# Substitutions at the Interface of a Minibinder against a DUF3788 Family Protein

The target is a DUF3788 family protein from Phycisphaerales, and the binder is a 65-residue helical minibinder. No binding was measured: structures and outcomes alike are computed by a prediction model.

Target sequence: MTQDLTSALPWQNRWATPTLENLLAPLNPQHAEVFTELMKELEQYEDVTYEFHWYGPSWNWTLEYYFINPKAKDKKGETLGYFVPNVIGPVVCITLTDDQMEGMPMRRLNRMIREALKSAKSAVQLHWCTWTPTTNAEVVHLSDLIKRKYKMVTGEK

Starting binder sequence: MPLTTEEKLERAFELIPGDAAAQREVERRVERAAGDPKLAAKIDAEAERVAALTPAQLRRIRSRQ

Co-folded model of the target and the binder:
Amino acid sequence: MTQDLTSALPWQNRWATPTLENLLAPLNPQHAEVFTELMKELEQYEDVTYEFHWYGPSWNWTLEYYFINPKAKDKKGETLGYFVPNVIGPVVCITLTDDQMEGMPMRRLNRMIREALKSAKSAVQLHWCTWTPTTNAEVVHLSDLIKRKYKMVTGEK
Amino acid sequence: MPLTTEEKLERAFELIPGDAAAQREVERRVERAAGDPKLAAKIDAEAERVAALTPAQLRRIRSRQ
């Protein structure tokens, strides 16, 4: 069956949650490295974990990283970012609340990051911004943004 | 008159039409507001503002996104 060859990507099967290995294996090495480097950035932070979520036919199984406040009784987290697998170009999505946008030091951000934040979709006091990083420089800039968001969600701002 | 959850969602979706992942996040944010009075008030105010927009005003907001 053709679905069992190249079209049977692990993140496209809504009935089976992928593993991290399954997520990375179909990607070309450059794209897999982008995700690996960003995952390394997130893994250095305390109280950060991830889950796979099914987001329908557009995002399929998406890897979501979030901070879980150790003082909170419920274990609902603050989303730090989404890693959306795609063989054409994996997508990184970062959301910011209005308060996080207002507190973001826009002058210190890389121009491509700053301009994307200014044009991000927004509703319900939340902004969505996406990138398709392919270079080490883009990974460095996105890691910087993630670090700044992490500081805000933990109260270090 | 307080807006229902469904009415709040409808107004928020007018700002971000056709994006299922963003709409999922909108739903989660509205649900979180049930336990956060400040967030709930901001979402209600946004929904009332969106309801009062003309089609031209709404198109202007959407074109920036």

The target site is mostly a strand surface edged by loops. It combines acidic residues (Glu51, Glu64, Glu78), aromatic ones (Tyr55, Trp59, Tyr82, Trp128) and a hydrophobic patch around Val124 and Leu126. The starting design, the first reference, covers it largely with helices 1 and 2, while helix 3 reaches Val124 and Gln125.

## 1. Mutant 1: Arg28 to aspartate, Ile43 to valine

It would seem that aspartate in place of Arg28, with valine in place of Ile43, leaves predicted affinity for the target about where it was. In helix 2, Arg28 forms a salt bridge with the target's Glu64; Asp28 loses it and only grazes Lys76. In helix 3, Val43 keeps the contact with Val124, perhaps because it is still hydrophobic. The reference stays unchanged.

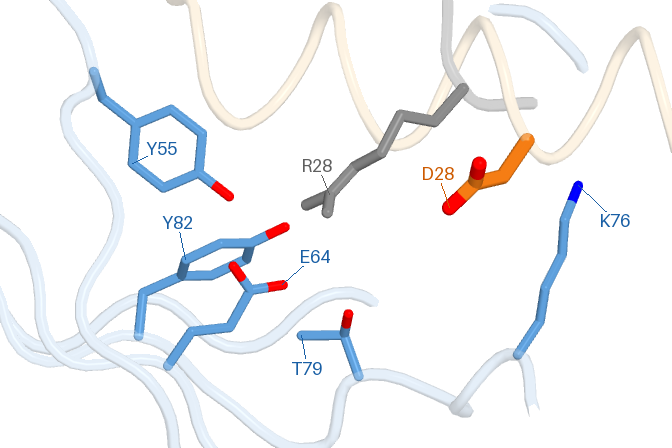
Aspartate in place of Arg28 (old side chain gray, new one orange), with the target's Tyr55, Glu64, Lys76, Thr79 and Tyr82 in blue. In every panel, a dashed line is a polar contact in that particular model; a bond that most other predictions lack is treated as absent in the text.

## 2. Mutant 2: Arg24 to lysine, Arg29 to isoleucine

Carrying lysine in place of Arg24 and isoleucine in place of Arg29, the binder forms a modelled interaction with the target that is weaker than that of the reference. Both residues are in helix 2. Arg24 lies against the target's Tyr55; Arg29 touches Thr97, Val124 and Leu126 and hydrogen-bonds to the backbone of Val124. The mutant's placement is uncertain, so its contacts cannot be read. Isoleucine's side chain cannot hydrogen-bond, which may contribute, but the pair is not separated. The reference is kept.

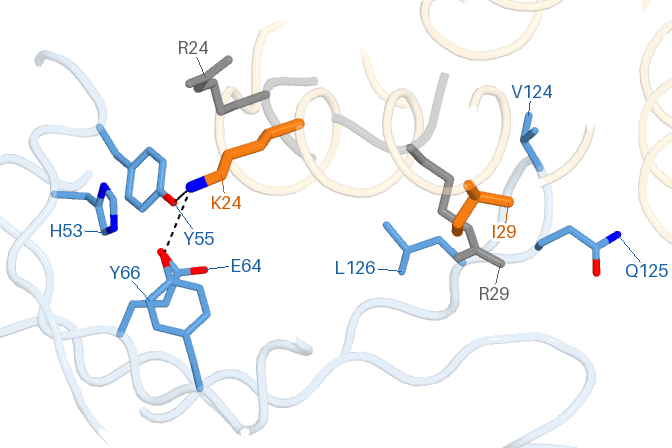
Isoleucine in place of Arg29 and lysine in place of Arg24, with the target's His53, Tyr55, Glu64, Tyr66, Val124, Gln125 and Leu126.

## 3. Mutant 3: Arg29 to leucine, Leu39 to isoleucine

The predicted affinity conferred by leucine in place of Arg29 and isoleucine in place of Leu39 trails that of the reference by a wide margin. Arg29 has the contacts described above, while Leu39, in helix 3, only brushes the target's Val124. The model finds no reliable position for the mutant. Leucine, too, lacks a side chain able to hydrogen-bond, a possible factor. The reference does not change.

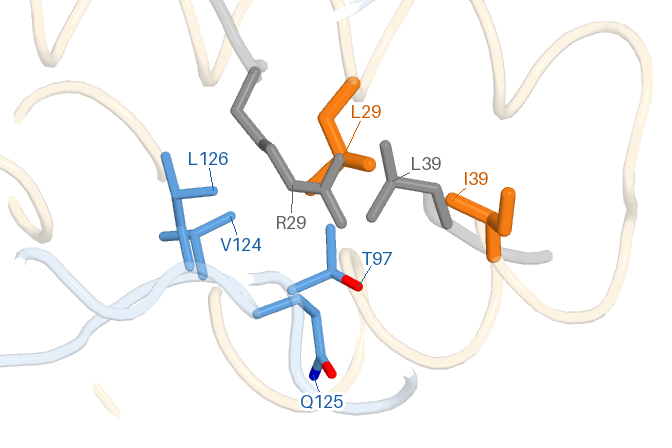
Leucine in place of Arg29 and isoleucine in place of Leu39, with the target's Thr97, Val124, Gln125 and Leu126.

## 4. Mutant 4: Ala20 to arginine, Ala22 to asparagine, Gln65 to arginine

So, the variant with arginine in place of Ala20, asparagine in place of Ala22 and arginine in place of Gln65, versus the reference: the variant is predicted to bind tighter. In the loop between helices 1 and 2, Ala20 hardly meets the target's Ser58, whereas Arg20 lies on Tyr55. Asn22 keeps Ala22's contact with Trp128 and adds a hydrogen bond to it. At the C-terminal end, residue 65 moves from Lys121 to Ser119. Nearby, Arg24 gains His53, and Glu25 gains Thr79, loses Trp128 and no longer sits close to the like-charged Glu64. Relief of that repulsion may help. All three substitutions enter the new reference.

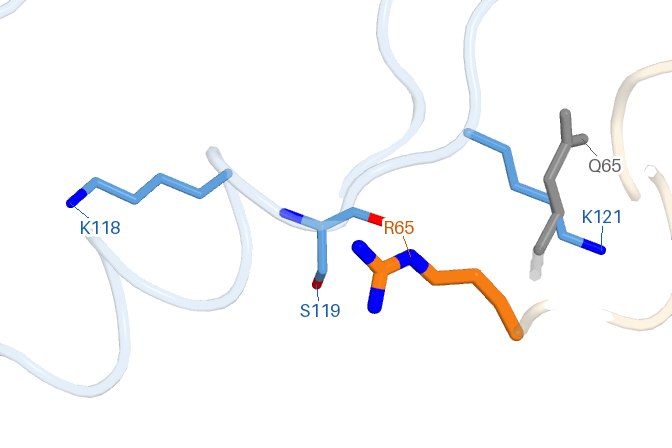
Arginine in place of Gln65, with the old binder laid onto the new pose and the target's Lys118, Ser119 and Lys121.

## 5. Mutant 5: Asp19 to tryptophan, Glu46 to isoleucine

It seems that tryptophan in place of Asp19 and isoleucine in place of Glu46, when placed in the reference, are highly unfavorable to predicted binding. Asp19, in the first loop, lightly touches the target's Pro57 and Ser58. Glu46, in helix 3, contacts Ala123 and hydrogen-bonds to the backbone of Val124. No dependable interface is modelled for the mutant. Isoleucine cannot supply that side-chain hydrogen bond, one plausible reason. The reference stands.

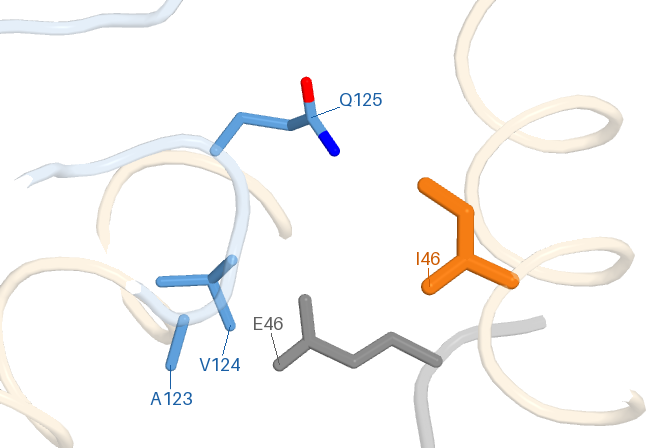
Isoleucine in place of Glu46, with the variant laid onto the earlier design's pose and the target's Ala123, Val124 and Gln125.

## 6. Mutant 6: Pro17 to methionine, Arg29 to isoleucine

It would seem that methionine in place of Pro17, with isoleucine in place of Arg29, leaves predicted affinity for the target higher. At the end of helix 1, Pro17 touches the target's Lys121; Met17 instead meets Trp59 and Trp128. Arg29 gives up its hydrogen bond, and Ile29 rests on Gln125 and Leu126. The pose shifts: Leu9 gains Val124 and Phe13 gains Leu126 and Trp128, while Leu15, Ile16 and Ala21 lose contacts. Greater hydrophobic contact may explain the gain. Ile29 also appears in the weaker mutant 2, so its effect seems to depend on context. Both substitutions are carried forward.

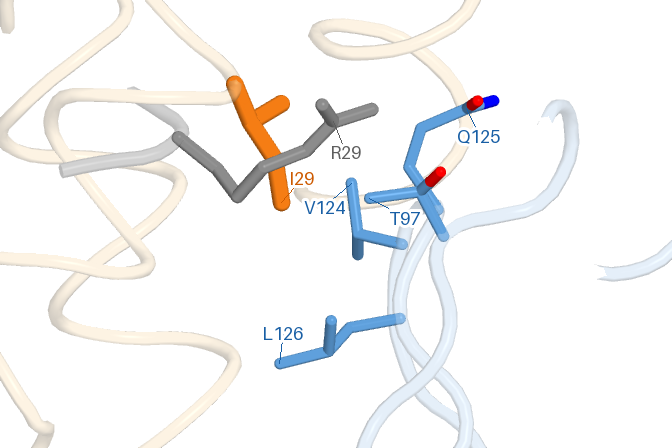
Isoleucine in place of Arg29, with the target's Thr97, Val124, Gln125 and Leu126.

## 7. Mutant 7: Ala21 to methionine, Glu25 to tryptophan

Carrying methionine in place of Ala21 and tryptophan in place of Glu25, the binder forms a predicted interaction with the target that is far weaker than that of the reference. Ala21, in the first loop, scarcely reaches the target's Tyr55. Glu25, in helix 2, touches Thr79, Thr95 and Leu126 and hydrogen-bonds to Tyr82 and Thr95. The mutant's pose cannot be trusted. Tryptophan is bulkier and lacks the carboxylate, which may disrupt this polar network. The reference is retained.

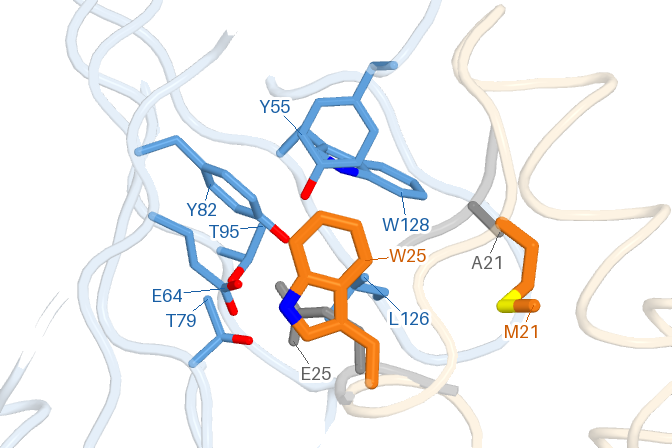
Tryptophan in place of Glu25 and methionine in place of Ala21, with the variant laid onto the earlier design's pose and the target's Tyr55, Glu64, Thr79, Tyr82, Thr95, Leu126 and Trp128.

## 8. Mutant 8: Glu46 to isoleucine, Arg62 to aspartate

The predicted affinity conferred by isoleucine in place of Glu46 and aspartate in place of Arg62 trails that of the reference by a large margin. Glu46 now touches only the target's Val124, and Arg62, in helix 4, barely meets Lys121. The mutant has no well-defined binding mode. Aspartate near a lysine should, if anything, attract, so these contacts do not explain the loss. The reference remains.

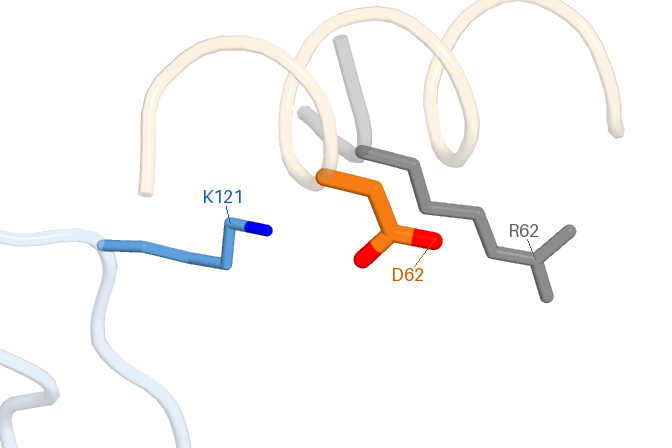
Aspartate in place of Arg62, with the variant laid onto the earlier design's pose and the target's Lys121.

## 9. Mutant 9: Glu46 to aspartate

So, the variant with aspartate in place of Glu46, versus the reference: the variant is predicted to bind tighter. This substitution stands alone, so the gain belongs to it. Asp46 keeps both the negative charge and the contact with the target's Val124, on a shorter side chain. The listed contacts do not show why it improves. Asp46 joins the reference.

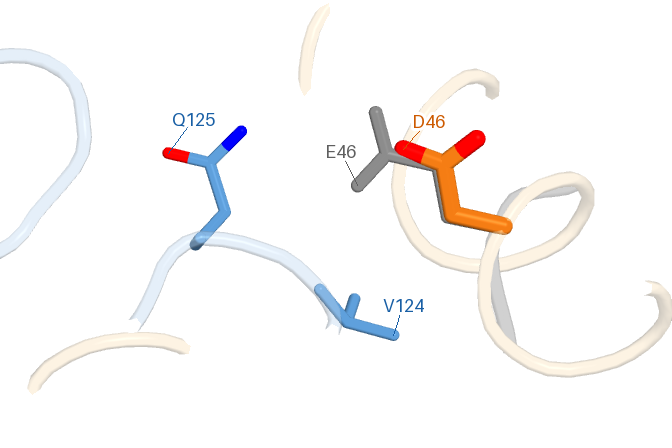
Aspartate in place of Glu46, with the target's Val124 and Gln125.

## 10. Mutant 10: Asp19 to leucine, Glu27 to aspartate

It seems that leucine in place of Asp19 and aspartate in place of Glu27, when placed in the reference, are roughly inconsequential for predicted binding. Asp19 contacts the target's Tyr55, Gly56 and Ser58 and hydrogen-bonds to the backbones of Ser58 and Trp59. Leu19 loses those bonds but touches Tyr55 and Trp59. In helix 2, Asp27 meets Lys76 more closely than Glu27 does. Met17 exchanges Trp59 for Lys121, and Arg20 trades a backbone pairing with Tyr55 for a hydrogen bond to the backbone of Trp54. Gains and losses may simply offset. The reference is unchanged.

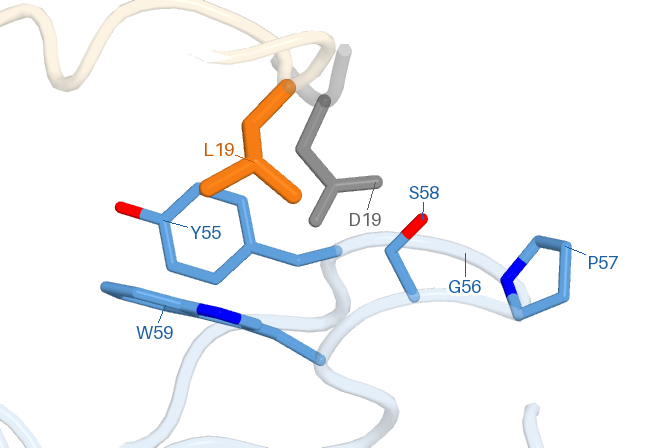
Leucine in place of Asp19, with the target's Tyr55, Gly56, Pro57, Ser58 and Trp59.

## 11. Mutant 11: Asn22 to glycine, Ile29 to threonine, Leu39 to isoleucine

It would seem that glycine in place of Asn22, threonine in place of Ile29 and isoleucine in place of Leu39 together leave predicted affinity for the target much lower. Asn22 touches the target's Tyr55 and Tyr82 and hydrogen-bonds to both and to Glu64; Gly22 keeps no stable contact. Ile29 and Leu39 both touch Gln125, but Thr29 only skims Val124 and Ile39 finds nothing steady. New salt bridges from Glu27 to Lys76 and Arg28 to Asp74 do not compensate. Glycine has no side chain to hydrogen-bond, a likely contributor. The reference holds.

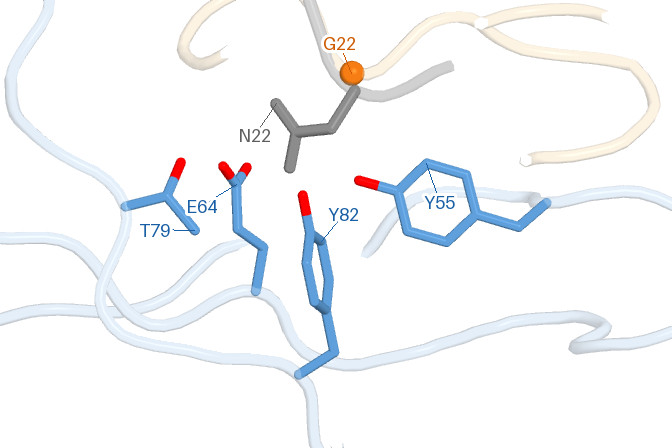
Glycine in place of Asn22, with the target's Tyr55, Glu64, Thr79 and Tyr82.

## 12. Mutant 12: Ile16 to leucine, Glu25 to lysine, Arg28 to tyrosine

Carrying leucine in place of Ile16, lysine in place of Glu25 and tyrosine in place of Arg28, the binder forms a modelled interaction with the target that is far weaker than that of the reference. Ile16, in helix 1, touches Ala123. Glu25 retains its hydrogen bonds to Tyr82 and Thr95 in the reference, where Arg28 forms a salt bridge with Glu78. The mutant's interface is too uncertain to interpret. Neutral tyrosine cannot replace the salt bridge, which may matter. The reference is kept.

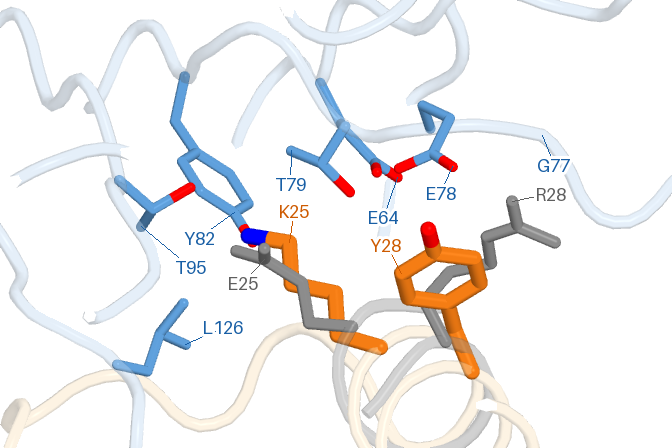
Lysine in place of Glu25 and tyrosine in place of Arg28, with the variant laid onto the earlier design's pose and the target's Glu64, Gly77, Glu78, Thr79, Tyr82, Thr95 and Leu126.

## 13. Mutant 13: Phe13 to glutamate, Asp19 to asparagine, Arg20 to aspartate

The predicted affinity conferred by glutamate in place of Phe13, asparagine in place of Asp19 and aspartate in place of Arg20 trails that of the reference. Phe13, in helix 1, covers the target's Ala123, Leu126 and Trp128; Glu13 keeps only Trp128. Asn19 retains the hydrogen bond to the backbone of Trp59 but not that to Ser58. Asp20 preserves the contacts with Tyr55, and Lys42 gains a salt bridge with Asp98. A charged residue probably suits the hydrophobic surface at position 13 poorly. The reference does not move.

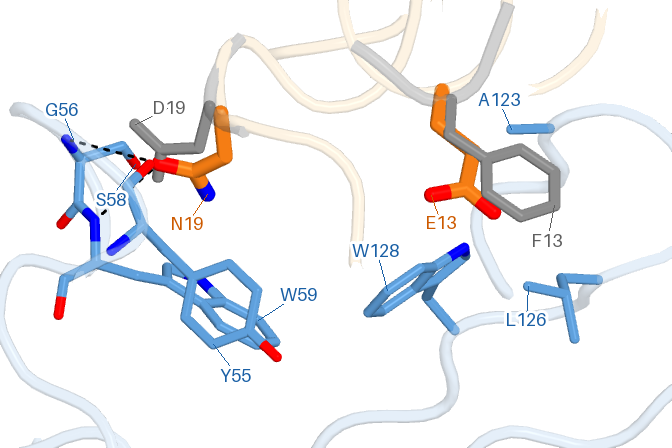
Asparagine in place of Asp19 and glutamate in place of Phe13, with the target's Tyr55, Gly56, Ser58, Trp59, Ala123, Leu126 and Trp128.

## 14. Mutant 14: Asp46 to tryptophan, Ile61 to asparagine

So, the variant with tryptophan in place of Asp46 and asparagine in place of Ile61, versus the reference: the variant is predicted to bind much more weakly. Asp46 touches the target's Val124, and Ile61, in helix 4, lies at the margin of Lys121. The model gives the mutant no firm placement. Tryptophan is far larger than aspartate and uncharged, so it may fit poorly, though the two substitutions are not separated. The reference stays.

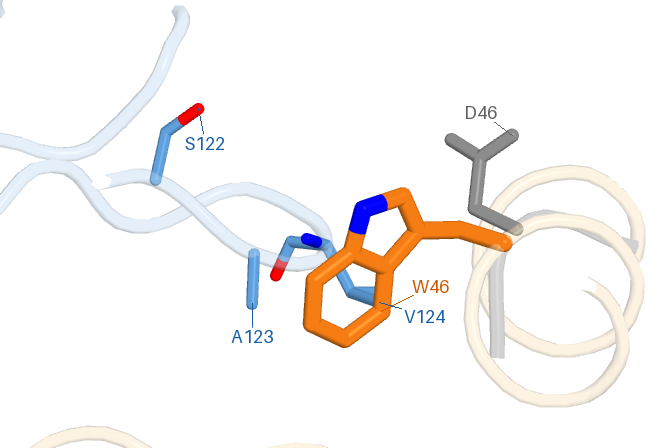
Tryptophan in place of Asp46, with the variant laid onto the earlier design's pose and the target's Ser122, Ala123 and Val124.

## 15. Mutant 15: Met17 to alanine, Asn22 to glycine

It seems that alanine in place of Met17 and glycine in place of Asn22, when placed in the reference, are strongly unfavorable to predicted binding. Ala17 keeps the target's Trp128 but loses Trp59. Gly22 drops Asn22's hydrogen bonds and scarcely touches Tyr82. Arg20 loses Tyr55, and Glu25 again lies near the like-charged Glu64. Two smaller side chains leave less to hold the site, a reasonable inference. The reference is retained.

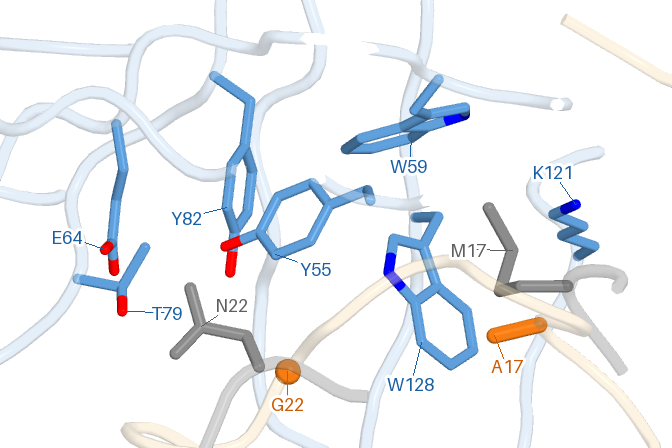
Glycine in place of Asn22 and alanine in place of Met17, with the target's Tyr55, Trp59, Glu64, Thr79, Tyr82, Lys121 and Trp128.

## 16. Mutant 16: Phe13 to tyrosine, Ile16 to valine

It would seem that tyrosine in place of Phe13, with valine in place of Ile16, leaves predicted affinity for the target higher. Tyr13 keeps Phe13's contacts with Ala123, Leu126 and Trp128, adds Val124 and hydrogen-bonds to its backbone. Val16 still touches Ala123. Asn22 gains a hydrogen bond to Thr79, while Leu39 loses Gln125. Tyrosine stays aromatic while adding a hydroxyl, which may account for part of the gain. Both substitutions are accepted.

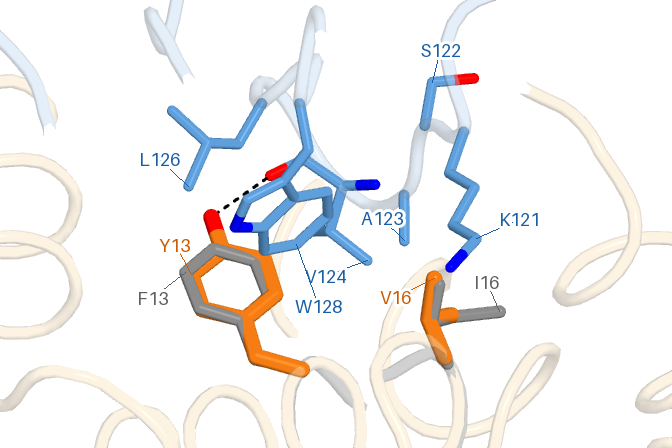
Tyrosine in place of Phe13 and valine in place of Ile16, with the target's Lys121, Ser122, Ala123, Val124, Leu126 and Trp128.

## The final design

Mutant 16 is the overall best, and its predicted affinity is far higher than that of the starting design. It combines Tyr13, Val16, Met17, Arg20, Asn22, Ile29, Asp46 and Arg65.

Final binder sequence: MPLTTEEKLERAYELVMGDRANQREVERIVERAAGDPKLAAKIDADAERVAALTPAQLRRIRSRR

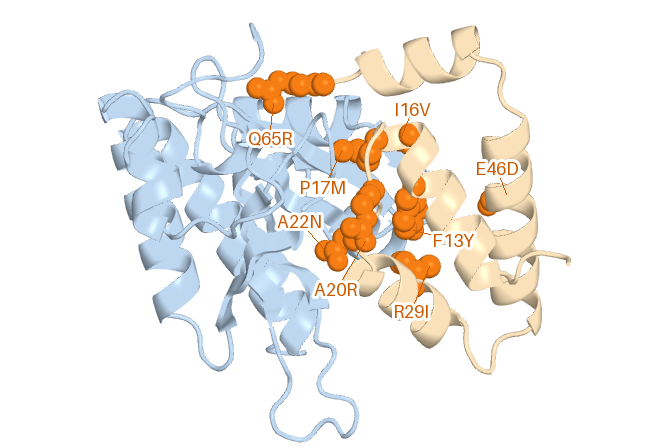
The whole final complex, with the target pale blue, the binder pale orange and the side chains that differ from the start shown as orange spheres.

## What this target wants from a binder

The predictions favor a binder whose helix 1 presents an aromatic residue at position 13, ideally one that can also hydrogen-bond near Val124, and a long hydrophobic one at position 17 for Trp59 and Trp128. Glutamate at 13 and alanine at 17 appear only in weaker mutants, each with other changes.

In the loop, asparagine at 22 serves the polar cluster of Glu64, Thr79 and Tyr82; glycine there accompanies two large losses. Position 19 seems more forgiving, since leucine is tolerated alongside Asp27.

In helix 2, the final model favors Arg24 for Glu51 and Glu64, Glu25 for Tyr82 and Thr95, and Arg28 for Glu78. Replacements at 25 do badly, but never alone; at 28, aspartate is tolerated in the starting pose. Isoleucine at 29 depends on its surroundings.

In helix 3, aspartate at 46 is the one gain traced to a single substitution. Isoleucine or tryptophan there is best avoided, as is isoleucine at 39, though these too are tested only in combination.